Researcher: The surface this antibody Fv covers is a patch of strands, with adjoining loops and helix, on a polyketide cyclase from Terasakiella.

The target, possibly one domain of the protein, is: MYVNSKSLTVNVSAEKLFNFLSTPENLPKWAINYCHSIQKDGDVYRIHGPMGESYFHIKADAQSGVIDMYGGSSKDTLHPFPSRVVTLPDGSAHLTMTCVMMEDLSEDDIKKLEQSFAEEFDMLRQQVTA

The starting design is: VH: QVQLQESGPGLVAPSQSLSITCTVSGFSLDDYDVNWVRQPPGKGLEWLGMIFSGGSTTYNSALKSRLSISKDNSKSQVFLKMNSLHTDDTARYYCARQEGTSLDYWGQGTTLTVSS VL: DIVLTQSPASLSASVGETVTITCRASGNVYNVLAWYQQKQGKSPQLLVYYADKLEDGVPSRFSGSGSGTQYSLKINSLQPDDFGSYYCQHDFRAIFTFGGGTKLEIK

The two are predicted to dock like this:
């Protein structure tokens, strides 16, 4: 099992970052190593990307800044990727996101995964500051 | 039956604005994304942009500053607006429904001519 | 950004021949690739999606194949009605990209 928390600070309001992340249609704009396209499919979203077809859903609460993302290969078996957006004292936004992978990952796989997350967070920064 | 139909002005002067309406039937704009594609005479297909079922938009980066896509779900209509027209914008303009990662239904297209 | 390069740009063939059209992507497209047919004066029509899935109502003499950066559309036993233009298409980051097209002319 792999568990890791990632964070991002960006000089925009927490409201702007929260609204961008909590909109499923924005996923392919930043999560480029996970989602290339996304369509609504009933109460969830169907995505296509490097892993093929999978399903995606967001439960978000603007008051708390919580964004619980759910992903998986089946509509009935979605695993959480919890995150939260908070306002820092200088007015900037701070995101924390926890990644949980049930698979035993090799050292090389962990390195590739962490590089992939860094690329996606850089894309996220670019999208919300543009 | 799924249908899309474009309607537009036909002829427009340079520097003016284009407005094209795509009227859809047989499906809900709440459930499907719609794309705009154009084809200059004798040339290939050029993607312009899209509107998601939830209302978000994405545009061709070369044209982004001149394009606007919107919709009215209650009227089953999608709108394309393009500002600052050039003669190079002369083309047939299509709207198309997205299913998955491809465009499964296309309208007949409407021809726009940009000429003095 | 992904660039799609189709070849050949034009092709002449006789009725009954088998033809193959190729689409090369500048990077891995993970089988997210579609093929469209456009007959003269008509709208494009979807033939193949996800590289090798045939759209309902498309004759089985059409087939798609490929992976990674190399994709092909094959037309077995060419019919007079197959004359027209063919386009490949990819979707990445909600940006659609079309290949430049292949014009198929019947001898």

How does it sit?

Modeller: Every complex here is a model, and every binding outcome a prediction drawn from it. Numbering runs sequentially along each chain; residues marked heavy or light are the antibody's, and the rest are the target's. Heavy CDR-H2 meets Glu25, heavy CDR-H3 reaches Gln39 and Arg46, and the light chain covers His36, His48 and the stretch around Pro28.

Researcher: What does the first step, heavy Gly54His + heavy Glu99Trp, do?

Modeller: It gives a large predicted loss. Heavy Gly54 hydrogen-bonds to Glu25 through its backbone, and heavy Glu99 forms a salt bridge with Arg46. The variant has no reliable placement. Tryptophan cannot supply the negative charge, and histidine may crowd CDR-H2, so either could be responsible.

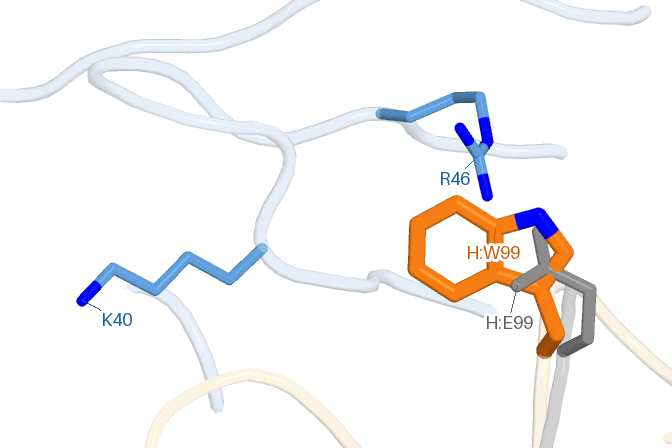
Heavy Glu99Trp overlaid on the earlier pose near Lys40 and Arg46, with the old side chain gray, the new one orange and target residues blue. Dashes in these pictures mark polar contacts in a single prediction; a bond that most other predictions lack is treated as absent in the text.

Researcher: And light Asp91Glu + light Arg93Tyr?

Modeller: Predicted affinity is far lower. In CDR-L3, light Asp91 only grazes His36 and Ser37, while light Arg93 lies against Pro28 and Ile32 and shares a backbone hydrogen bond with His36. The new pose is uncertain. A rigid ring may fit poorly where flexible arginine lies, though the longer acid could also matter.

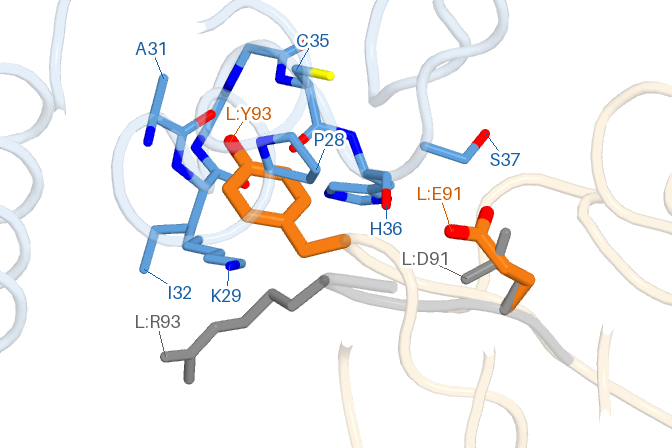
Light Asp91Glu + light Arg93Tyr overlaid on the earlier pose near Pro28, Ile32 and His36.

Researcher: What about heavy Asp30Val + heavy Glu99Lys?

Modeller: The pair is expected to hurt badly. Heavy Asp30, in CDR-H1, hardly reaches Lys40, but lysine at heavy 99 would put a positive charge facing Arg46. Repulsion replacing a salt bridge plausibly explains why no convincing complex emerges.

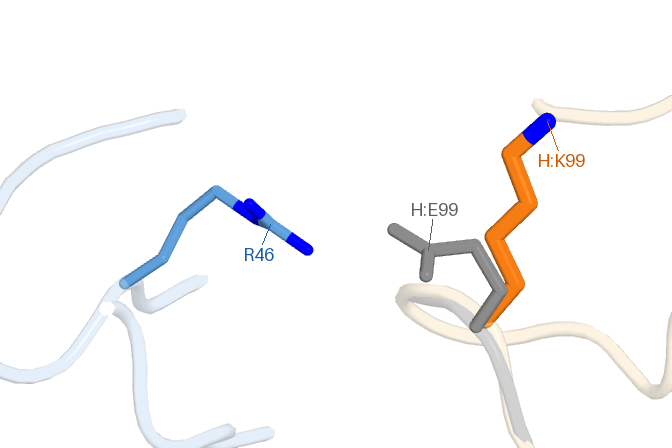
Heavy Glu99Lys overlaid on the earlier pose beside Arg46.

Researcher: How does heavy Phe52Leu fare alone?

Modeller: It underperforms in silico by a wide margin. The ring of heavy Phe52, in CDR-H2, rests against Glu25 and Ile38. Leucine is also hydrophobic, yet the variant has no dependable pose, which suggests the broad, flat shape matters.

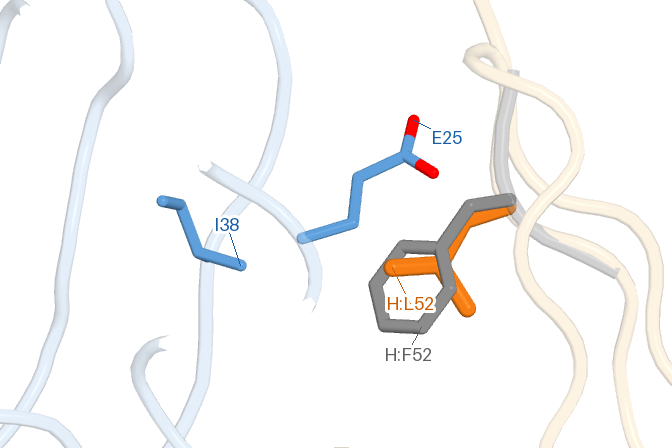
Heavy Phe52Leu overlaid on the earlier pose beside Glu25 and Ile38.

Researcher: And heavy Asp30Tyr + heavy Phe52Met?

Modeller: That is a large predicted loss, with the binding position unresolved. Flexible methionine may be a poor substitute for the ring against Glu25 and Ile38, although the bulky tyrosine near Lys40 cannot be ruled out.

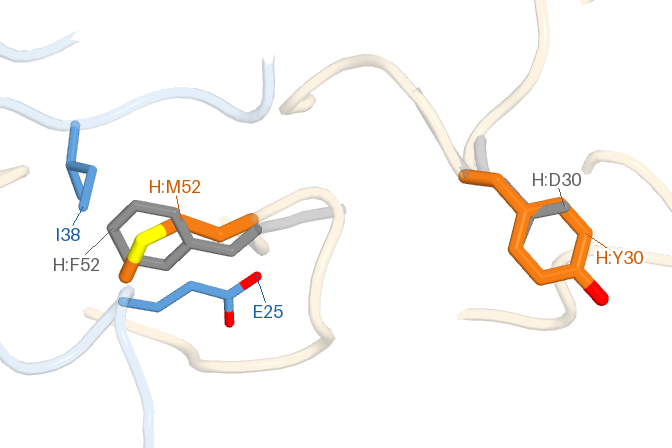
Heavy Asp30Tyr + heavy Phe52Met overlaid on the earlier pose, with Glu25 and Ile38.

Researcher: What comes of heavy Asp31Asn + heavy Gly100Leu?

Modeller: A predicted gain, and this becomes the working design. Leucine keeps glycine's backbone hydrogen bond to Gln39 and adds packing against Arg46. Heavy Asn31 brushes Gln39 as well as Lys40, while heavy Ser56 gives up its packing and backbone bond with Glu25. Covering more of the strand surface is a likely benefit, but the mutations are not separated.

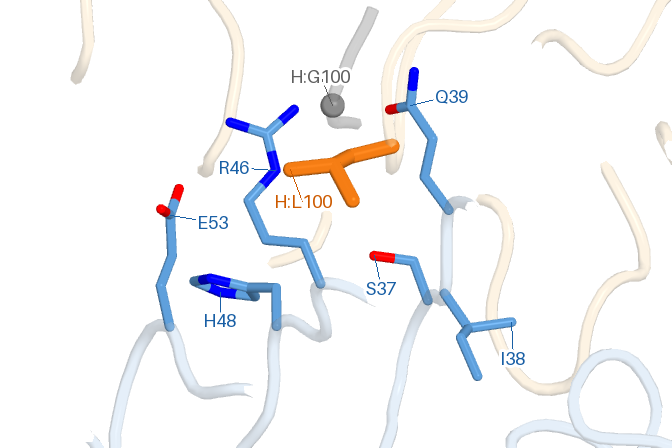
Heavy Gly100Leu among Ser37, Ile38, Gln39, Arg46, His48 and Glu53.

Researcher: On that background, what about heavy Glu99Gln + light Ala94Met?

Modeller: Predicted affinity falls steeply, and the docking is unclear. Glutamine has glutamate's shape without the charge that pairs with Arg46. Light Ala94 only skims Lys29, so methionine might also add bulk where it does not fit.

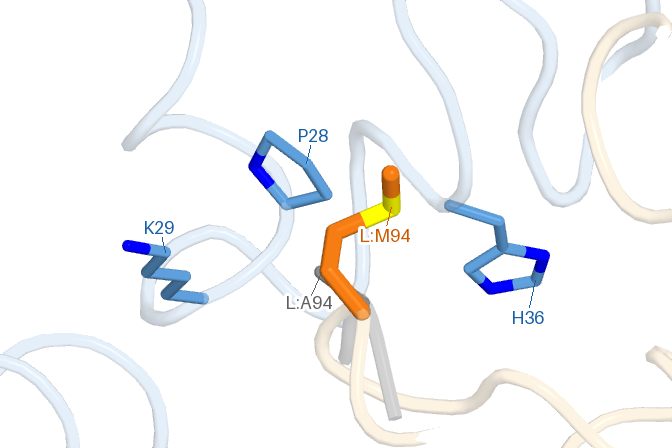
Light Ala94Met near Pro28, Lys29 and His36.

Researcher: And heavy Ser53Lys + light Tyr50His?

Modeller: These are expected to hurt considerably. Heavy Ser53 sits at the fringe of Glu25 and Lys40, and light Tyr50, in CDR-L2, leans on His48. Without a trustworthy new pose, I can only suggest that the smaller ring covers His48 less well, or that lysine is repelled by Lys40.

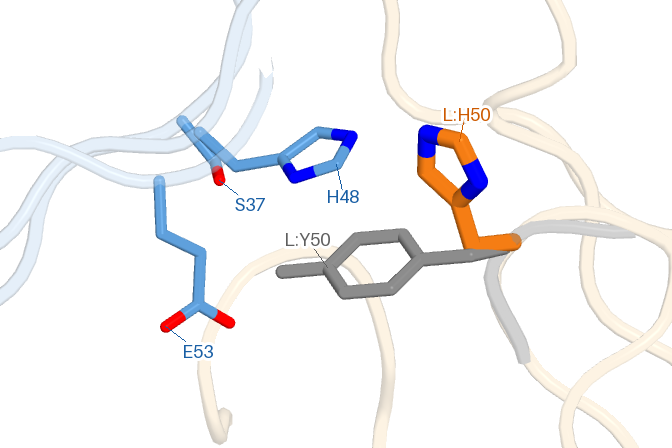
Light Tyr50His overlaid on the earlier pose near Ser37, His48 and Glu53.

Researcher: What happens with heavy Ser56Glu?

Modeller: The result is a large predicted loss, with no settled pose. The serine hydroxyl hydrogen-bonds to Glu25. Glutamate probably fails on two grounds: it cannot normally donate that bond, and it brings one negative charge up to another.

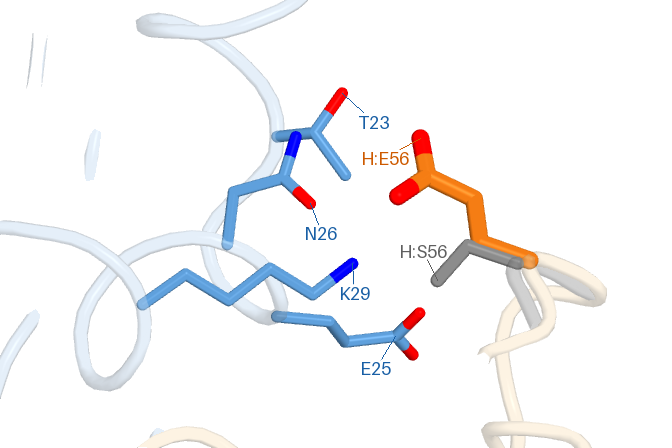
Heavy Ser56Glu overlaid on the earlier pose near Thr23, Glu25, Asn26 and Lys29.

Researcher: How about heavy Tyr32Ala + heavy Asp33Tyr?

Modeller: The variant underperforms heavily in silico and cannot be placed with confidence. The original CDR-H1 residues make only glancing contact, with Gln39 and Ile38 respectively, so the contacts do not explain a loss this large.

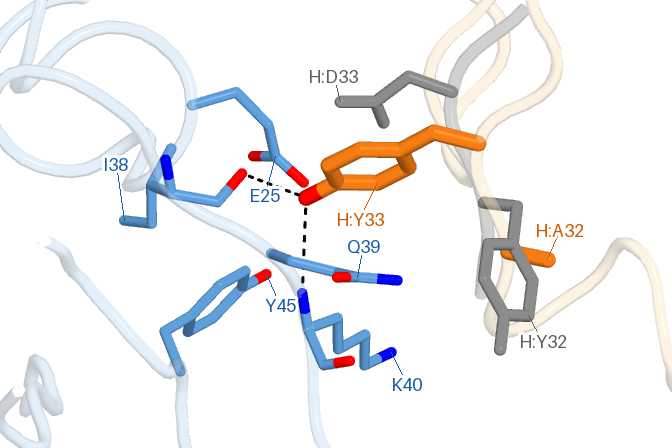
Heavy Tyr32Ala + heavy Asp33Tyr near Glu25, Ile38, Gln39 and Lys40.

Researcher: And heavy Leu100Asp + light Arg93Trp?

Modeller: Predicted affinity is much lower. In the working design, heavy Leu100 packs against Arg46, while light Arg93 touches Ile32 and hydrogen-bonds to the backbone of Lys29. Aspartate offers less nonpolar surface, and tryptophan may not reproduce arginine's reach. The modelled arrangement is too doubtful to choose between these.

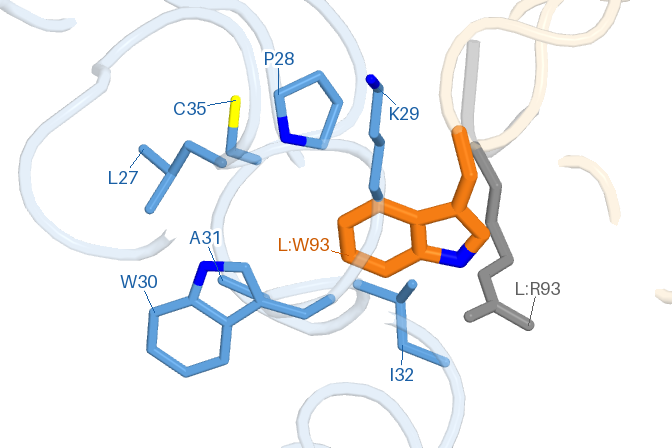
Light Arg93Trp overlaid on the earlier pose near Pro28, Lys29 and Ile32.

Researcher: What of heavy Glu99Leu + heavy Leu100Glu?

Modeller: Swapping them brings a large predicted loss and no credible pose. The loop's net charge is unchanged, so position seems to matter: the acid pairs with Arg46 from heavy 99, and leucine packs from heavy 100.

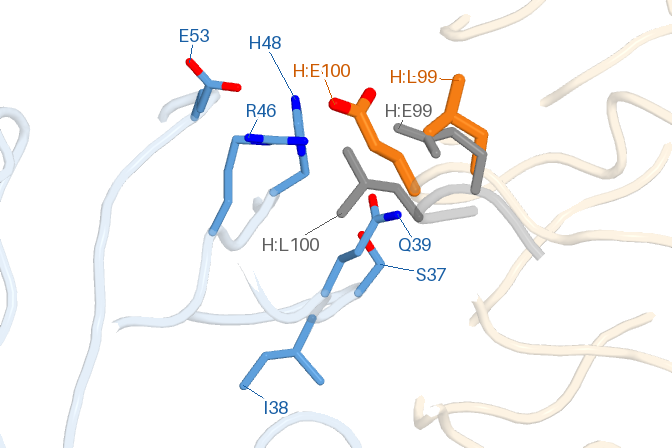
Heavy Glu99Leu + heavy Leu100Glu near Gln39, Arg46, His48 and Glu53.

Researcher: And heavy Phe52Leu + light Tyr30Arg?

Modeller: They are expected to hurt severely, and the complex is poorly defined. Two rings go at once, heavy Phe52 on Glu25 and light Tyr30, in CDR-L1, on His36. Since heavy Phe52Leu alone fares badly in the starting design, this says little about light Tyr30.

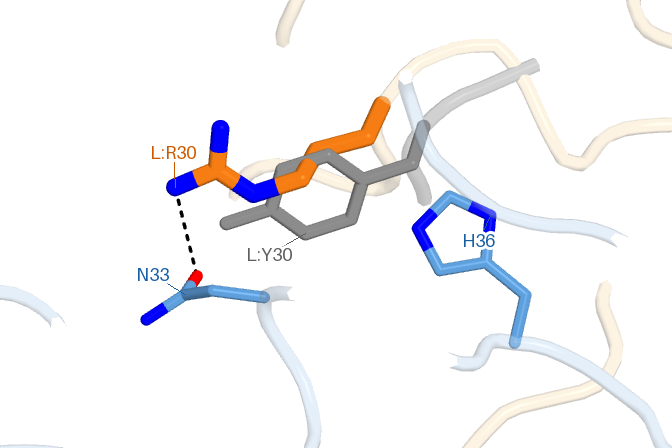
Light Tyr30Arg near Asn33 and His36.

Researcher: What does heavy Thr58Asn + heavy Gln98Met do?

Modeller: Predicted affinity is about the same, so the working design stays. Heavy 58 loses a marginal touch on Lys29, and heavy 98 still just brushes Gln39. Heavy Asn31 gains a backbone hydrogen bond to Gln39 while heavy Ser56 loses its bond to Glu25, and these may offset each other.

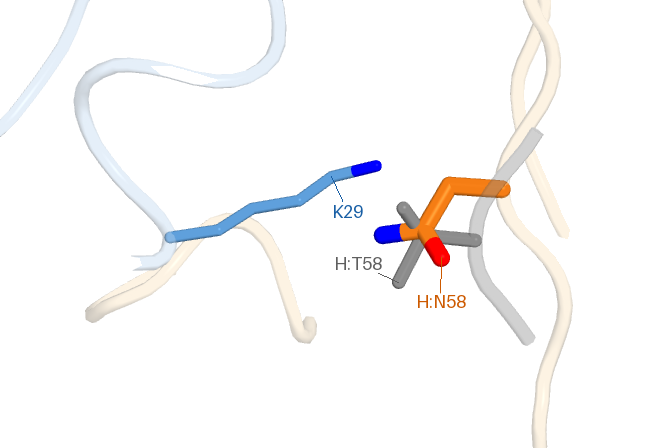
Heavy Thr58Asn near Lys29.

Researcher: And heavy Gly55Asp + light Asp91Asn?

Modeller: This pair outperforms the working design in silico and is carried forward. Both positions stay marginal, heavy 55 near Glu25 and light 91 near His36. Elsewhere, heavy Asn31 gains a backbone hydrogen bond to Gln39, and it and heavy Ser53 bond to the backbone of Lys40. Heavy Leu100 loses its hold on Gln39 and Arg46, and light Tyr30 its packing on His36. The interface appears to shift, but the contacts do not show which mutation helps.

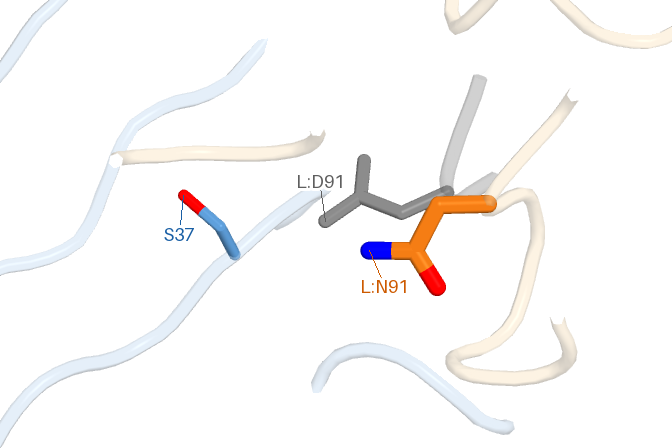
Light Asp91Asn beside Ser37.

Researcher: What about light Val32Ala?

Modeller: It is expected to help, and it joins the working design. Valine in CDR-L1 packs against His36, whereas alanine makes no steady contact. Heavy Leu100 now packs on Ser37 and Ile38, and heavy Ser56 regains its backbone bond to Glu25. The bonds to the Lys40 backbone go, as does heavy Thr101's packing on His36. Trimming the side chain may let the heavy loops seat better.

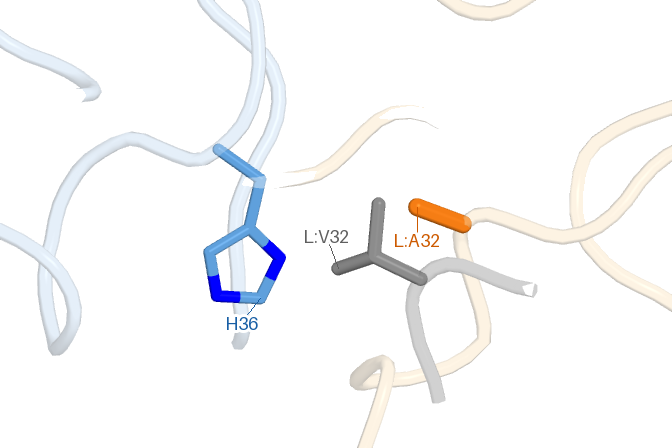
Light Val32Ala beside His36.

Researcher: And heavy Asp30Thr + heavy Phe52Leu?

Modeller: That gives a predicted loss, so it is not kept. Threonine remains at the edge of Lys40, and leucine still packs on Glu25. Heavy Ser53 gains a hydrogen bond to Glu25, but heavy Asp33 also comes close to that like charge. Perhaps the ring helps keep the acids apart, though threonine's share is unknown.

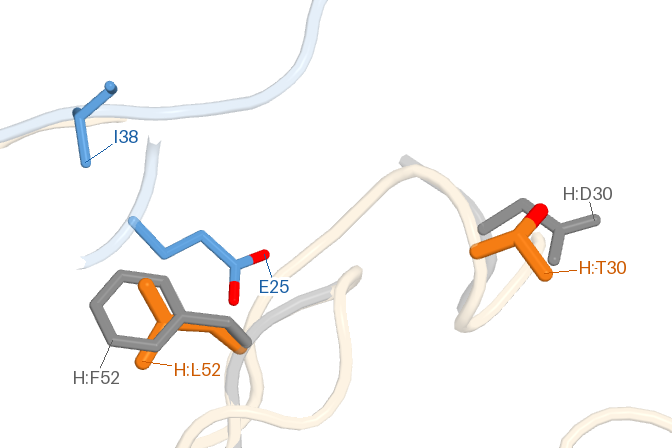
Heavy Asp30Thr + heavy Phe52Leu, with Glu25 and Ile38.

Researcher: Which design is best overall?

Modeller: The one carrying heavy Asp31Asn + heavy Gly55Asp + heavy Gly100Leu + light Val32Ala + light Asp91Asn. Its predicted affinity is far higher than the start's, and its interface is modelled with confidence.

Its sequence is: VH: QVQLQESGPGLVAPSQSLSITCTVSGFSLDNYDVNWVRQPPGKGLEWLGMIFSGDSTTYNSALKSRLSISKDNSKSQVFLKMNSLHTDDTARYYCARQELTSLDYWGQGTTLTVSS VL: DIVLTQSPASLSASVGETVTITCRASGNVYNALAWYQQKQGKSPQLLVYYADKLEDGVPSRFSGSGSGTQYSLKINSLQPDDFGSYYCQHNFRAIFTFGGGTKLEIK

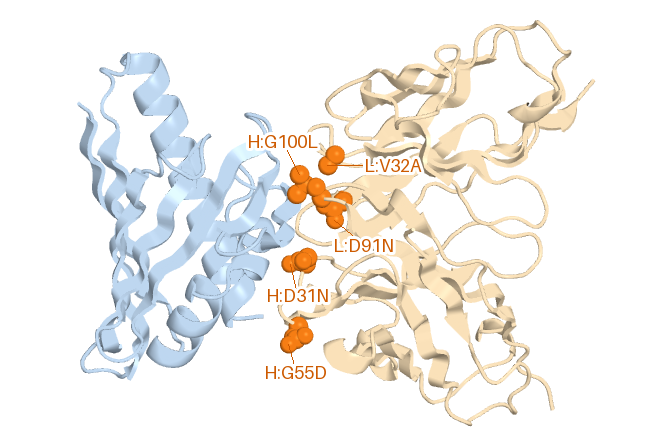
The whole final complex, target pale blue and binder pale orange, with side chains that differ from the start as orange spheres.

Researcher: So what does this target want from a binder?

Modeller: The predictions favor an acid at heavy 99 for Arg46, next to leucine at heavy 100, which in the final model spreads across Ser37, Ile38 and Arg46 through His48 while its backbone bonds to Gln39. At Glu25 they favor phenylalanine at heavy 52, with hydrogen bonds from heavy Gly54 and heavy Ser56.

The favored light chain keeps Tyr30 and Phe92 on the target's His36, and Tyr50 on its His48. Light Arg93 spans Pro28 to Ile32, light Asn91 bonds to Ser37, and light 32 does better as alanine than valine.

The predictions argue most directly against leucine at heavy 52 and glutamate at heavy 56. Removing the charge at heavy 99 or putting a ring at light 93 also looks costly, though those mutations appear only in pairs.